The starting design is a 77-residue minibinder that lays two of its helices against a largely helical surface of a GST C-terminal domain-containing protein from Ditylum brightwellii.

Target sequence: MYPVDSSSEQQHIIDDFLQLWSSVTDKYYKLLCATDEEDVKNCEAIFLNLLHHVEEKLTKSTCEEKEGDFVIGKTFSVAECICAPWIQRFFVTLPYFRGIDFESEILGELPMTKKWMKAVCARESVIQSKCPEEEMLDAARRYYVSFVSPGAPGHL

Starting binder: MKKKKKKKAVKKIKKQLEKIYGIEIEDSDEIAERVLEKAEIFKDDFEDFLEEDDDDDDDDDGFELLLYYQLPDVLGI

Backbone model:
């Protein structure tokens, strides 16, 4: 279901973006599940490559003189609502379990993606909806991180 | 009526969970309550999406869509 005043073009932009995002989230979880150094490096490389595709989509949207930082411009849409809980997790679980400082190491190469994610995280509803970080860590530990926790313990 | 609509929304969300997973999951009441909490938080972002509607008991409600829109939070994953 889309915002009432969204156009058919905006709906296609959102659908296309979310199709890419499903690959981003899939690789995020595989990065957390990886059990050896080579798999961790491969998953991280693919995750970063997928985020470069996110950067391309956001850059193209801005270059078409659309205002605002969201996928379809000024309008907070279902795209942001769907992505927000994963965005929040990237900032918490990747540093904790993989030693990947998401903001500096990943988003440092992705200025439009960084701007987008910061705008999403600054939205009042997103802030109010954020689950406690300890719950994010507990869930990741329970369901995704292997018995060998290569990112968070500080040992590869 | 607010209470009545809440119970109806919980029933719809639980039905959707059973549809997705094929059986009733242990935490379905807790998941449904989290979905409703999310719906209240996001209500002003999607006015028509989350409007309360007394007239229909099928596809008019957007509350169950929050299951998909806030998926890792509502499932605790």
């Amino acid at each position: 279901m889309y915002p009432v005043d969204s156009s058919s073009e905006q709906q296609h932009i959102i659908d296309d973006f979310l199709q890419l995002w499903s690959s981003v989230t899939d690789k995020y979880y595989k990065l957390l599940c990886a059990t050896d150094e080579e798999d961790v490096k491969n998953c991280e490389a693919i995750f970063l490559n997928l985020l470069h595709h996110v950067e391309e989509k956001l850059t193209k949207s801005t270059c078409e003189e659309k205002e605002g930082d969201f996928v379809i411009g000024k309008t907070f849409s279902v795209a942001e609502c769907i992505c927000a809980p994963w965005i929040q997790r990237f900032f918490v679980t990747l540093p904790y379990f993989r030693g990947i400082d998401f903001e500096s190491e990943i988003l440092g190469e992705l200025p439009m993606t960084k701007k987008w994610m910061k705008a999403v995280c600054a939205r009042e509803s997103v802030i109010q909806s954020k689950c406690p970080e300890e719950e994010m860590l507990d869930a990741a530990r329970r369901y995704y991180v292997s018995f060998v926790s290569p990112g968070a313990p500080g040992h590869l | 009526m607010k209470k009545k609509k809440k119970k109806k929304a919980v029933k719809k969300i639980k039905k959707q969970l059973e549809k997705i997973y094929g059986i009733e999951i242990e935490d379905s009441d807790e998941i449904a309550e989290r979905v409703l909490e999310k719906a209240e938080i996001f209500k002003d972002d999607f006015e028509d999406f989350l409007e309360e509607d007394d007239d229909d008991d099928d596809d008019d409600d957007g509350f169950e869509l929050l299951l998909y829109y806030q998926l890792p939070d509502v499932l605790g994953i």

Every structure and outcome here comes from computational prediction, and none has been tested by experiment.

From the binder's second helix, Phe42 settles among the target's Phe76, Cys81, Ser125, Val126 and Ser129. Around it, Lys38 hydrogen-bonds to the target's Ser129 backbone, Ile41 covers the stretch from Ser125 to Ser129, and Asp45 pairs with Arg123. Phe46, in the following loop, lies over the target's Phe76 and Val78. From the third helix, Tyr69 meets the target's Val78 and Ile82, Pro72 rests against Pro85 and Trp86, and Asp73 forms a salt bridge with Arg89. Each mutant is built on the best design so far, which I call the template, and substitutions are always in the binder.

With D73N and G76A together, the interface is predicted to bind less well. Asn73 trades the salt bridge for hydrogen bonds to the target's Arg89 and the Ser129 backbone, while Ala76 only grazes Arg89, Cys131 and Glu135. The binder's Leu71 also leaves the target's Trp86. Either substitution could be responsible, and neither is kept.

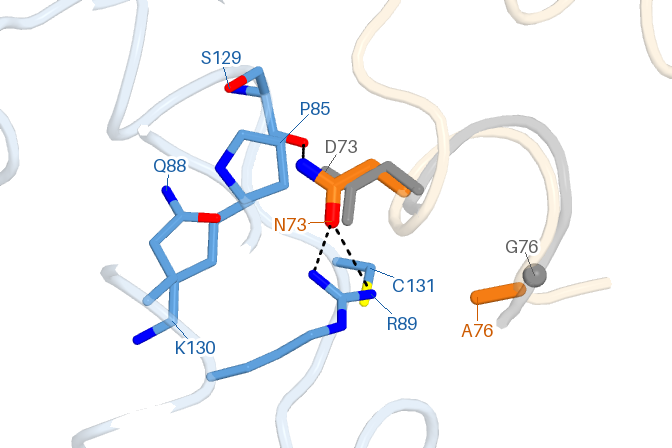
D73N and G76A near Pro85, Arg89 and Ser129, with old side chains in gray, new ones in orange and target residues in blue. Throughout, dashed lines are the polar contacts of just the one model drawn; some don't hold up in repeat predictions, and the text doesn't count them.

Pairing F42Y with D73N places the mutant below the template in predicted binding. It has no reliable placement on the target, so I cannot say what becomes of the Phe42 contacts or the Asp73 salt bridge. The starting design remains the template.

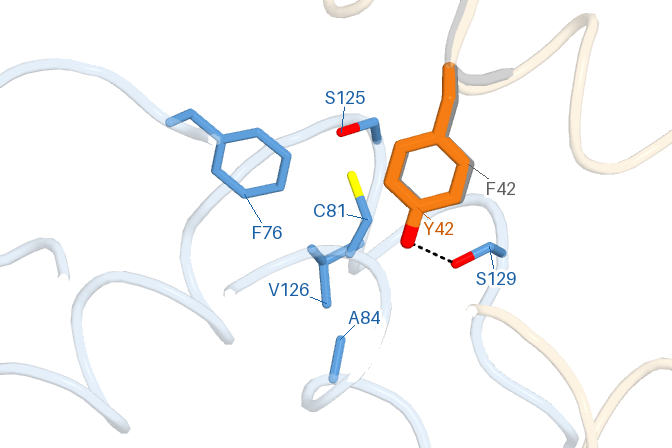
F42Y with the target's Phe76, Cys81, Ser125, Val126 and Ser129.

The mutant carrying Y69S and P72M is predicted to be a stronger binder than the template. The binder shifts on the target: Ser69 stays with Ile82 but gives up Val78, and Met72 concentrates on Trp86, where proline also reached Pro85 and Arg89. The binder's Leu65 gains Ile82, while Phe42 loses Phe76. Shedding a bulky ring and adding a flexible hydrophobic side chain may let the third helix seat better, though the two effects cannot be separated. This becomes the template.

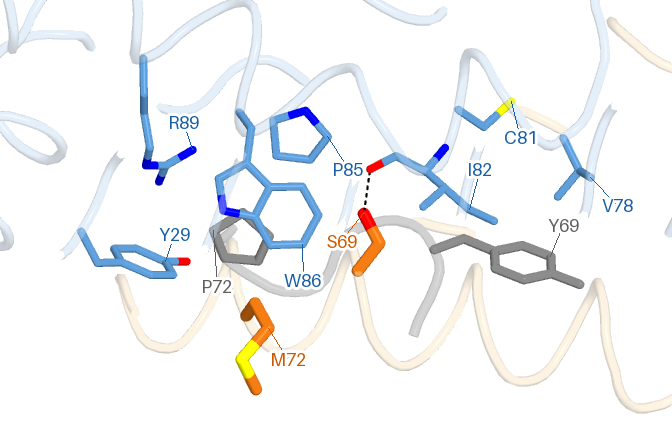
Y69S and P72M beside the target's Ile82, Pro85, Trp86 and Arg89.

Next comes D73N alone, and the computed outcome is an improvement. Asparagine gives up the salt bridge to the target's Arg89, stays against Pro85, and adds Cys131 and a hydrogen bond to the Ser129 backbone. Its amide can donate to a backbone carbonyl, which a charged aspartate cannot. Arg89 now bonds to the binder's backbone at Met72 and Ile77, and Tyr68 reaches the target's Trp86. The earlier losses involving D73N may therefore reflect its partner substitutions or the older template. Asn73 is carried forward.

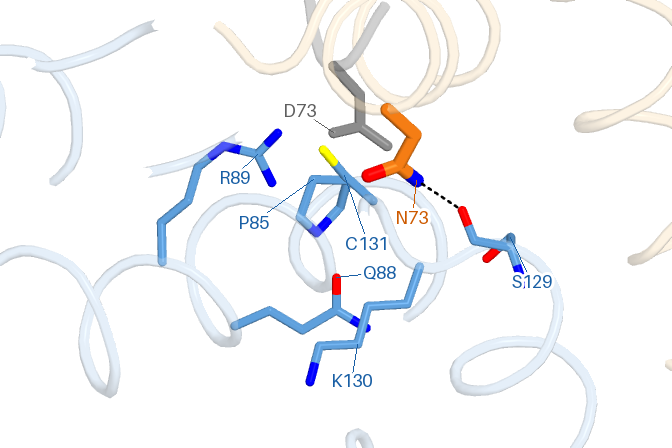
D73N among the target's Pro85, Arg89, Ser129 and Cys131.

For F42M, the prediction is a loss of affinity. Methionine keeps the target's Cys81, Val126 and Ser129 but lets go of Ser125, and the binder's Ile41 slips off Ser129. A slender chain probably fills this site less well than a flat ring, so Phe42 stays.

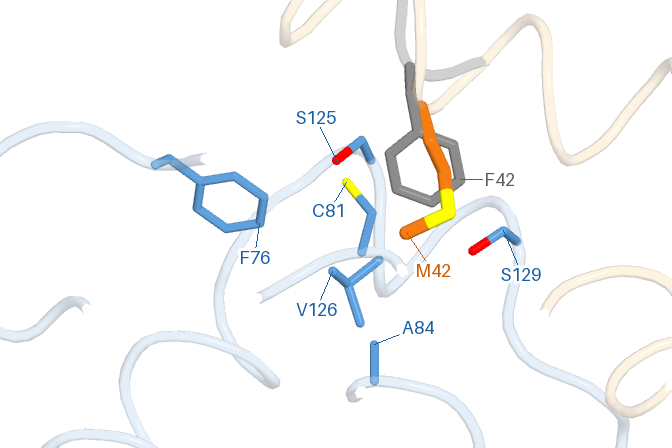
F42M with the target's Cys81, Ser125, Val126 and Ser129.

If we introduce L66N and N73M, we see much looser predicted binding. No dependable pose emerges. The pair removes both a hydrophobic contact with the target's Cys81 and the amide that bonded to Ser129, and either loss could matter. The template is unchanged.

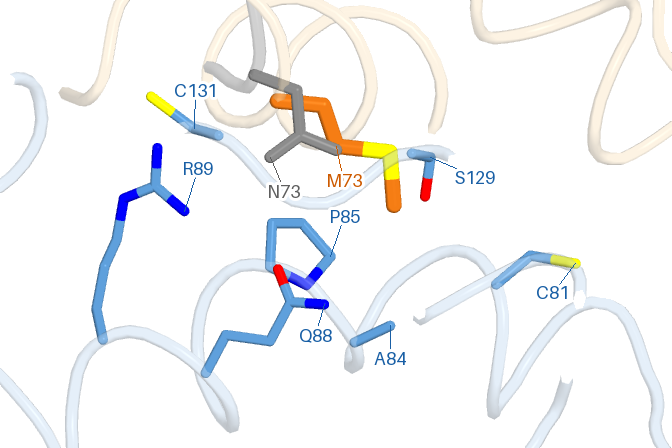
N73M near the target's Pro85, Arg89, Ser129 and Cys131.

With N73L alone, the modelled interface binds far worse. Again the binder cannot be placed with any certainty, but now a single substitution is responsible. Leucine is close to asparagine in size and has no side-chain hydrogen bonding, which suggests that this spot between the target's Arg89 and Ser129 needs a polar group. We keep Asn73.

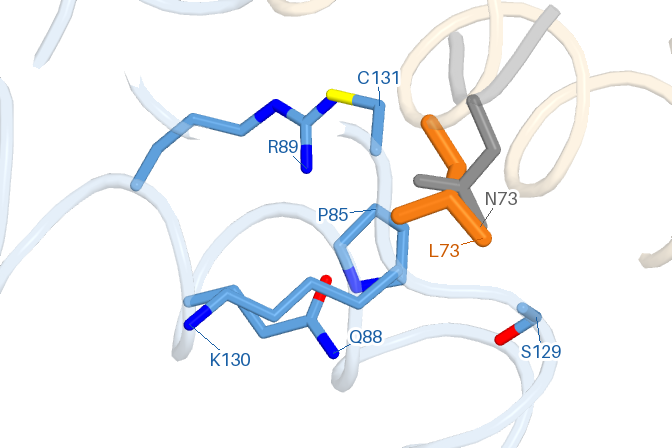
N73L with the target's Gln88, Arg89, Ser129 and Lys130.

S69M falls below the template in predicted binding. Serine sits against the target's Ile82 and Pro85, whereas methionine keeps Ile82 and reaches for Trp86, and the binder's Tyr68 loses its own contact with that ring. I read this as crowding, consistent with the earlier gain when Tyr69 was replaced. Serine stays.

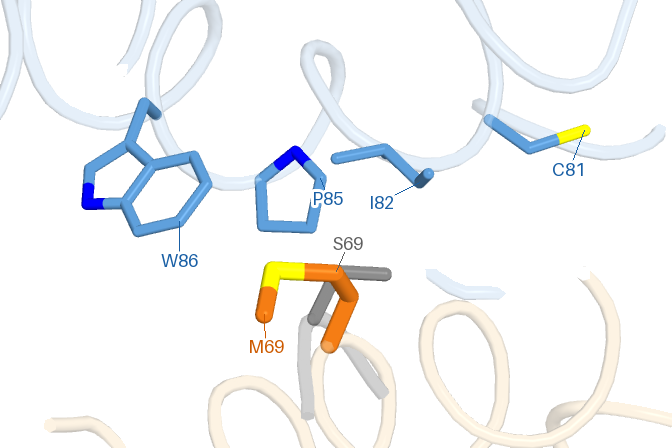
S69M beside the target's Ile82, Pro85 and Trp86.

The D60I mutant is expected to bind about as well as the template. Asp60, in a loop, only brushes the target's Met1, and isoleucine finds no lasting partner. The target's Arg89 swaps a hydrogen bond from the Met72 backbone to Asn73, to no evident effect. The substitution is not kept.

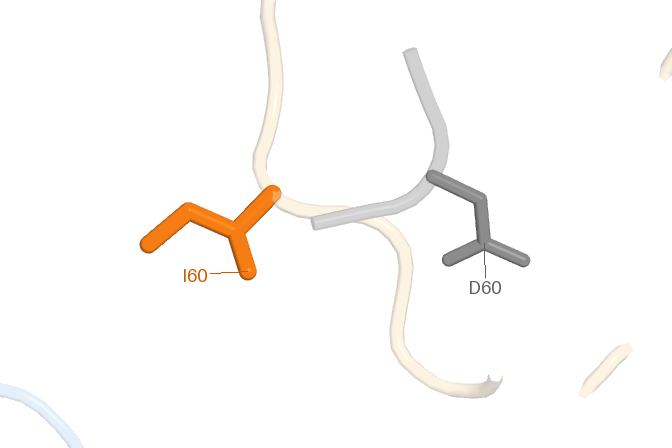
D60I, with the old binder laid onto the new pose and no target residue near enough to draw.

Then G62R is made, and predicted binding improves. Glycine, early in the third helix, only skims the target's Val78 and Ile82. Arginine lies along Val78 and Gln11 and forms a salt bridge with Asp15. Its long aliphatic stem and charged tip seem well matched to a hydrophobic edge with an acid just beyond, and arginine is also the better helix former. Arg62 joins the template.

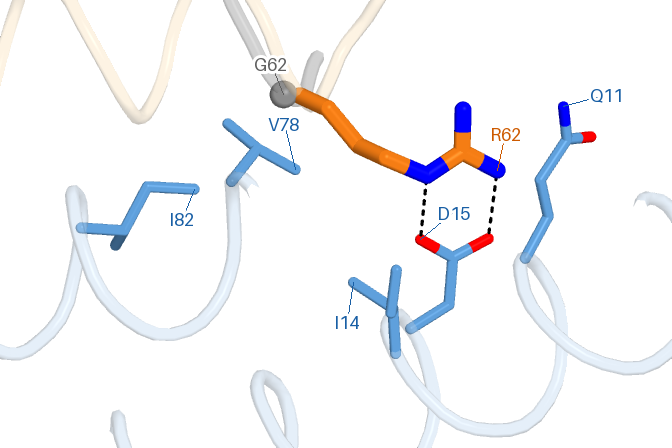
G62R with the target's Gln11, Asp15, Val78 and Ile82.

For I20W with F42S, the predicted outcome is a large loss of affinity. Position 20, in the first helix, makes no persistent target contact with either side chain. Ser42 retains only the target's Cys81, the binder shifts, and Lys38, Ile41 and Asp45 each lose a contact. Removing the ring is the likelier cause, given F42M, although tryptophan could also disturb the binder's fold. Both are discarded.

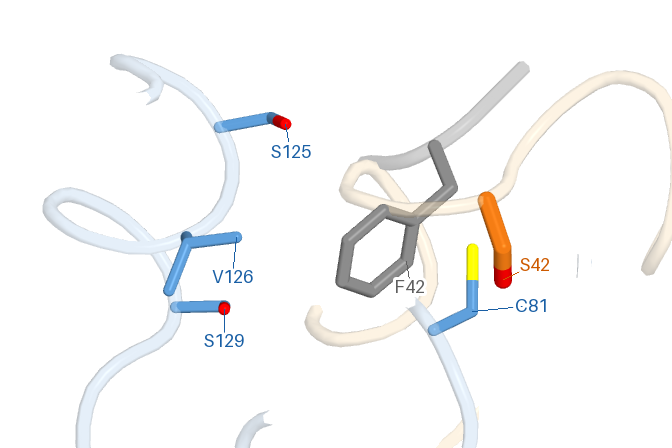
F42S with the target's Cys81, Ser125, Val126 and Ser129.

If we introduce D45N and M72F, computed binding holds roughly steady. Asn45 gives up the target's Arg123 and Ser125 for Cys81 and a hydrogen bond to the Phe76 backbone. Phe72 keeps Trp86 and the backbone bond to Arg89, and adds Tyr29. Both may be tolerated, or a gain may cancel a loss. The template stands.

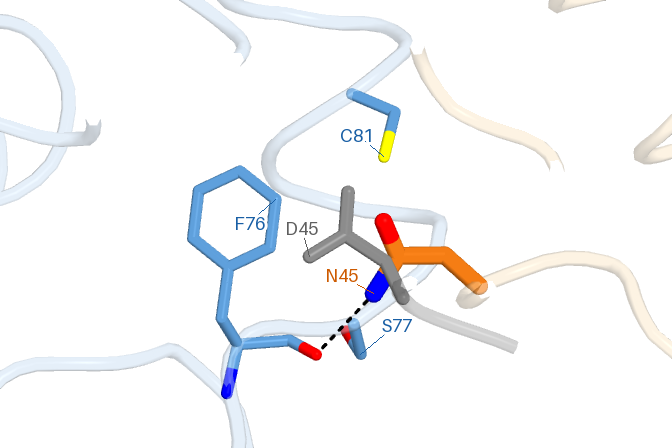
D45N near the target's Phe76, Ser77 and Cys81, with the old binder laid onto the new pose.

With I41Q and G76F, the interface is predicted to bind much less well. Isoleucine covers the target's Ser125, Gln128 and Ser129, but glutamine keeps only Ser129. The binder's new Phe76 presses against Cys131 and Glu135, which glycine merely skirted, while Arg62 loses Val78 and Tyr68 loses Trp86. Lost hydrophobic cover and added bulk near the binder's tail are both plausible causes, and neither substitution is kept.

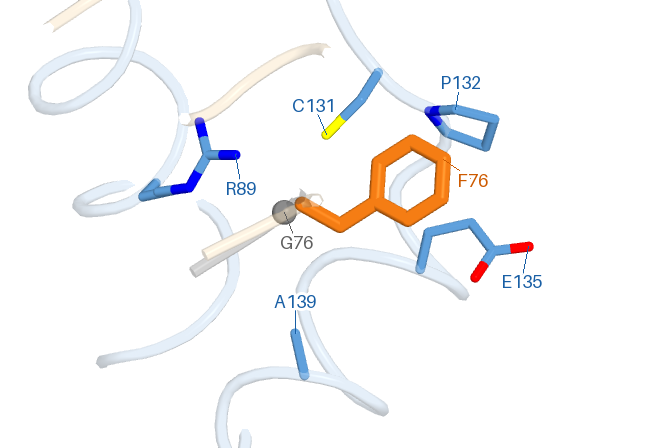
G76F beside the target's Arg89, Cys131, Glu135 and Ala139.

Combining F42Y with D61I places the mutant above the template in predicted binding. Tyr42 keeps the phenylalanine's contacts, regains the target's Phe76 and hydrogen-bonds to Ser129. The binder's Phe46 also picks up Phe76, and Leu66 picks up Val78. Position 61 stays clear of the target, so tyrosine is the more visible explanation, but an indirect effect of Ile61 is possible. F42Y was also part of an unfavorable pair on the starting design, so any benefit may depend on context. Both substitutions enter the template.

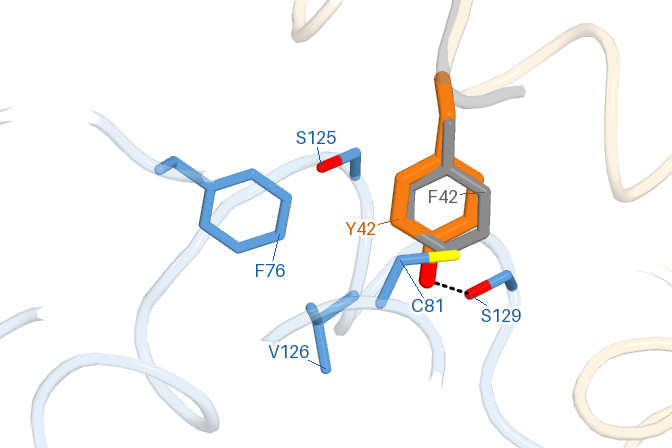
F42Y among the target's Phe76, Cys81, Ser125, Val126 and Ser129.

The mutant with S69L and N73M is predicted to be a far weaker binder than the template. Its position on the target is too uncertain to read contacts from. It enlarges the residue facing Ile82 and Pro85 and removes the amide that bonds to Ser129, echoing the separate losses with S69M and N73L. The template is retained.

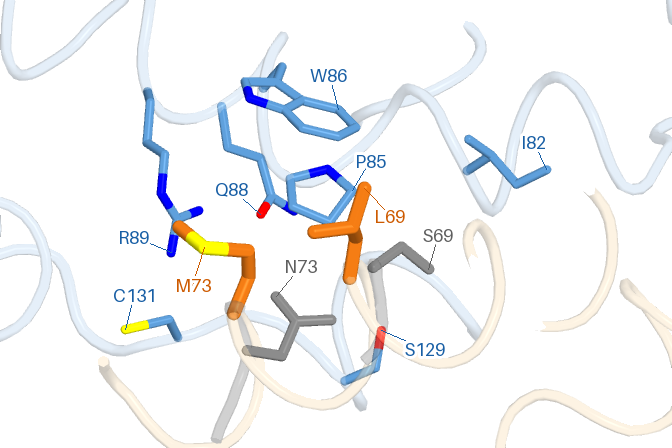
S69L and N73M near the target's Ile82, Pro85, Arg89 and Ser129, with the mutant laid onto the earlier design's pose.

With E24I and D48E, the computed outcome is essentially no change. Both positions lie in loops and make no sustained contact with the target before or after, so a neutral result is unsurprising. Neither is adopted.

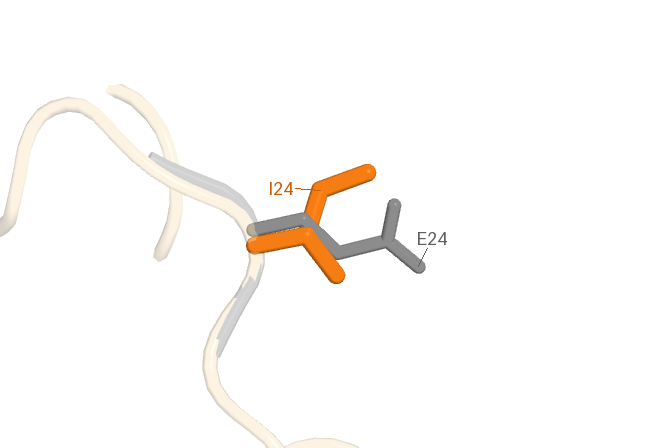
E24I, with no target residue near enough to draw.

The best design overall is the template that emerged from F42Y and D61I, which also carries G62R, Y69S, P72M and D73N. It is predicted to bind far better than the start, and its modelled interface is a confident one.

Final binder: MKKKKKKKAVKKIKKQLEKIYGIEIEDSDEIAERVLEKAEIYKDDFEDFLEEDDDDDDDDIRFELLLYSQLMNVLGI

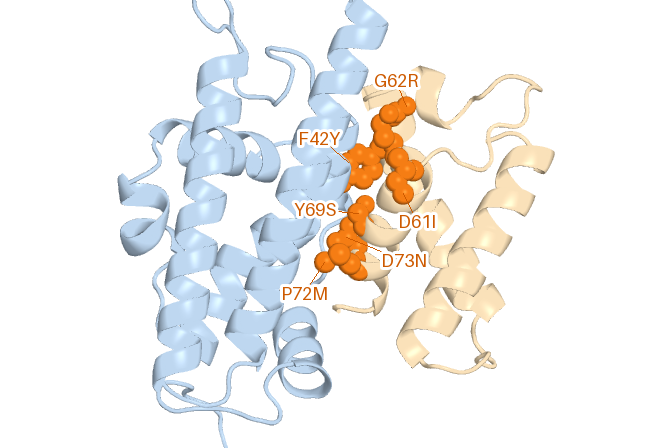
The whole final complex, with the target in pale blue, the binder in pale orange and the side chains that differ from the start as orange spheres.

The predictions favor an aromatic ring at binder position 42, filling the site formed by the target's Phe76, Cys81, Val126 and Ser129, with tyrosine offering a hydrogen bond as well. Ile41 and Phe46 supply hydrophobic cover alongside it, and Lys38 and Asp45 make polar contacts at the rim, although the Asp45 salt bridge may be dispensable. Along the third helix, they favor arginine at 62 to reach the target's Asp15, a small residue at 69 against Ile82 and Pro85, and a sizeable hydrophobic side chain at 72 against Trp86. Position 73 does best as asparagine, bonded to the Ser129 backbone, while Arg89 engages the binder's nearby backbone.

The clearest things to avoid are a hydrophobic residue at 73, loss of the ring at 42, and bulk at 69. It also seems prudent to keep Ile41, Leu66 and Gly76, though these were only changed in unfavorable pairs. The substitutions tried at loop positions 24, 48 and 60 make little predicted difference.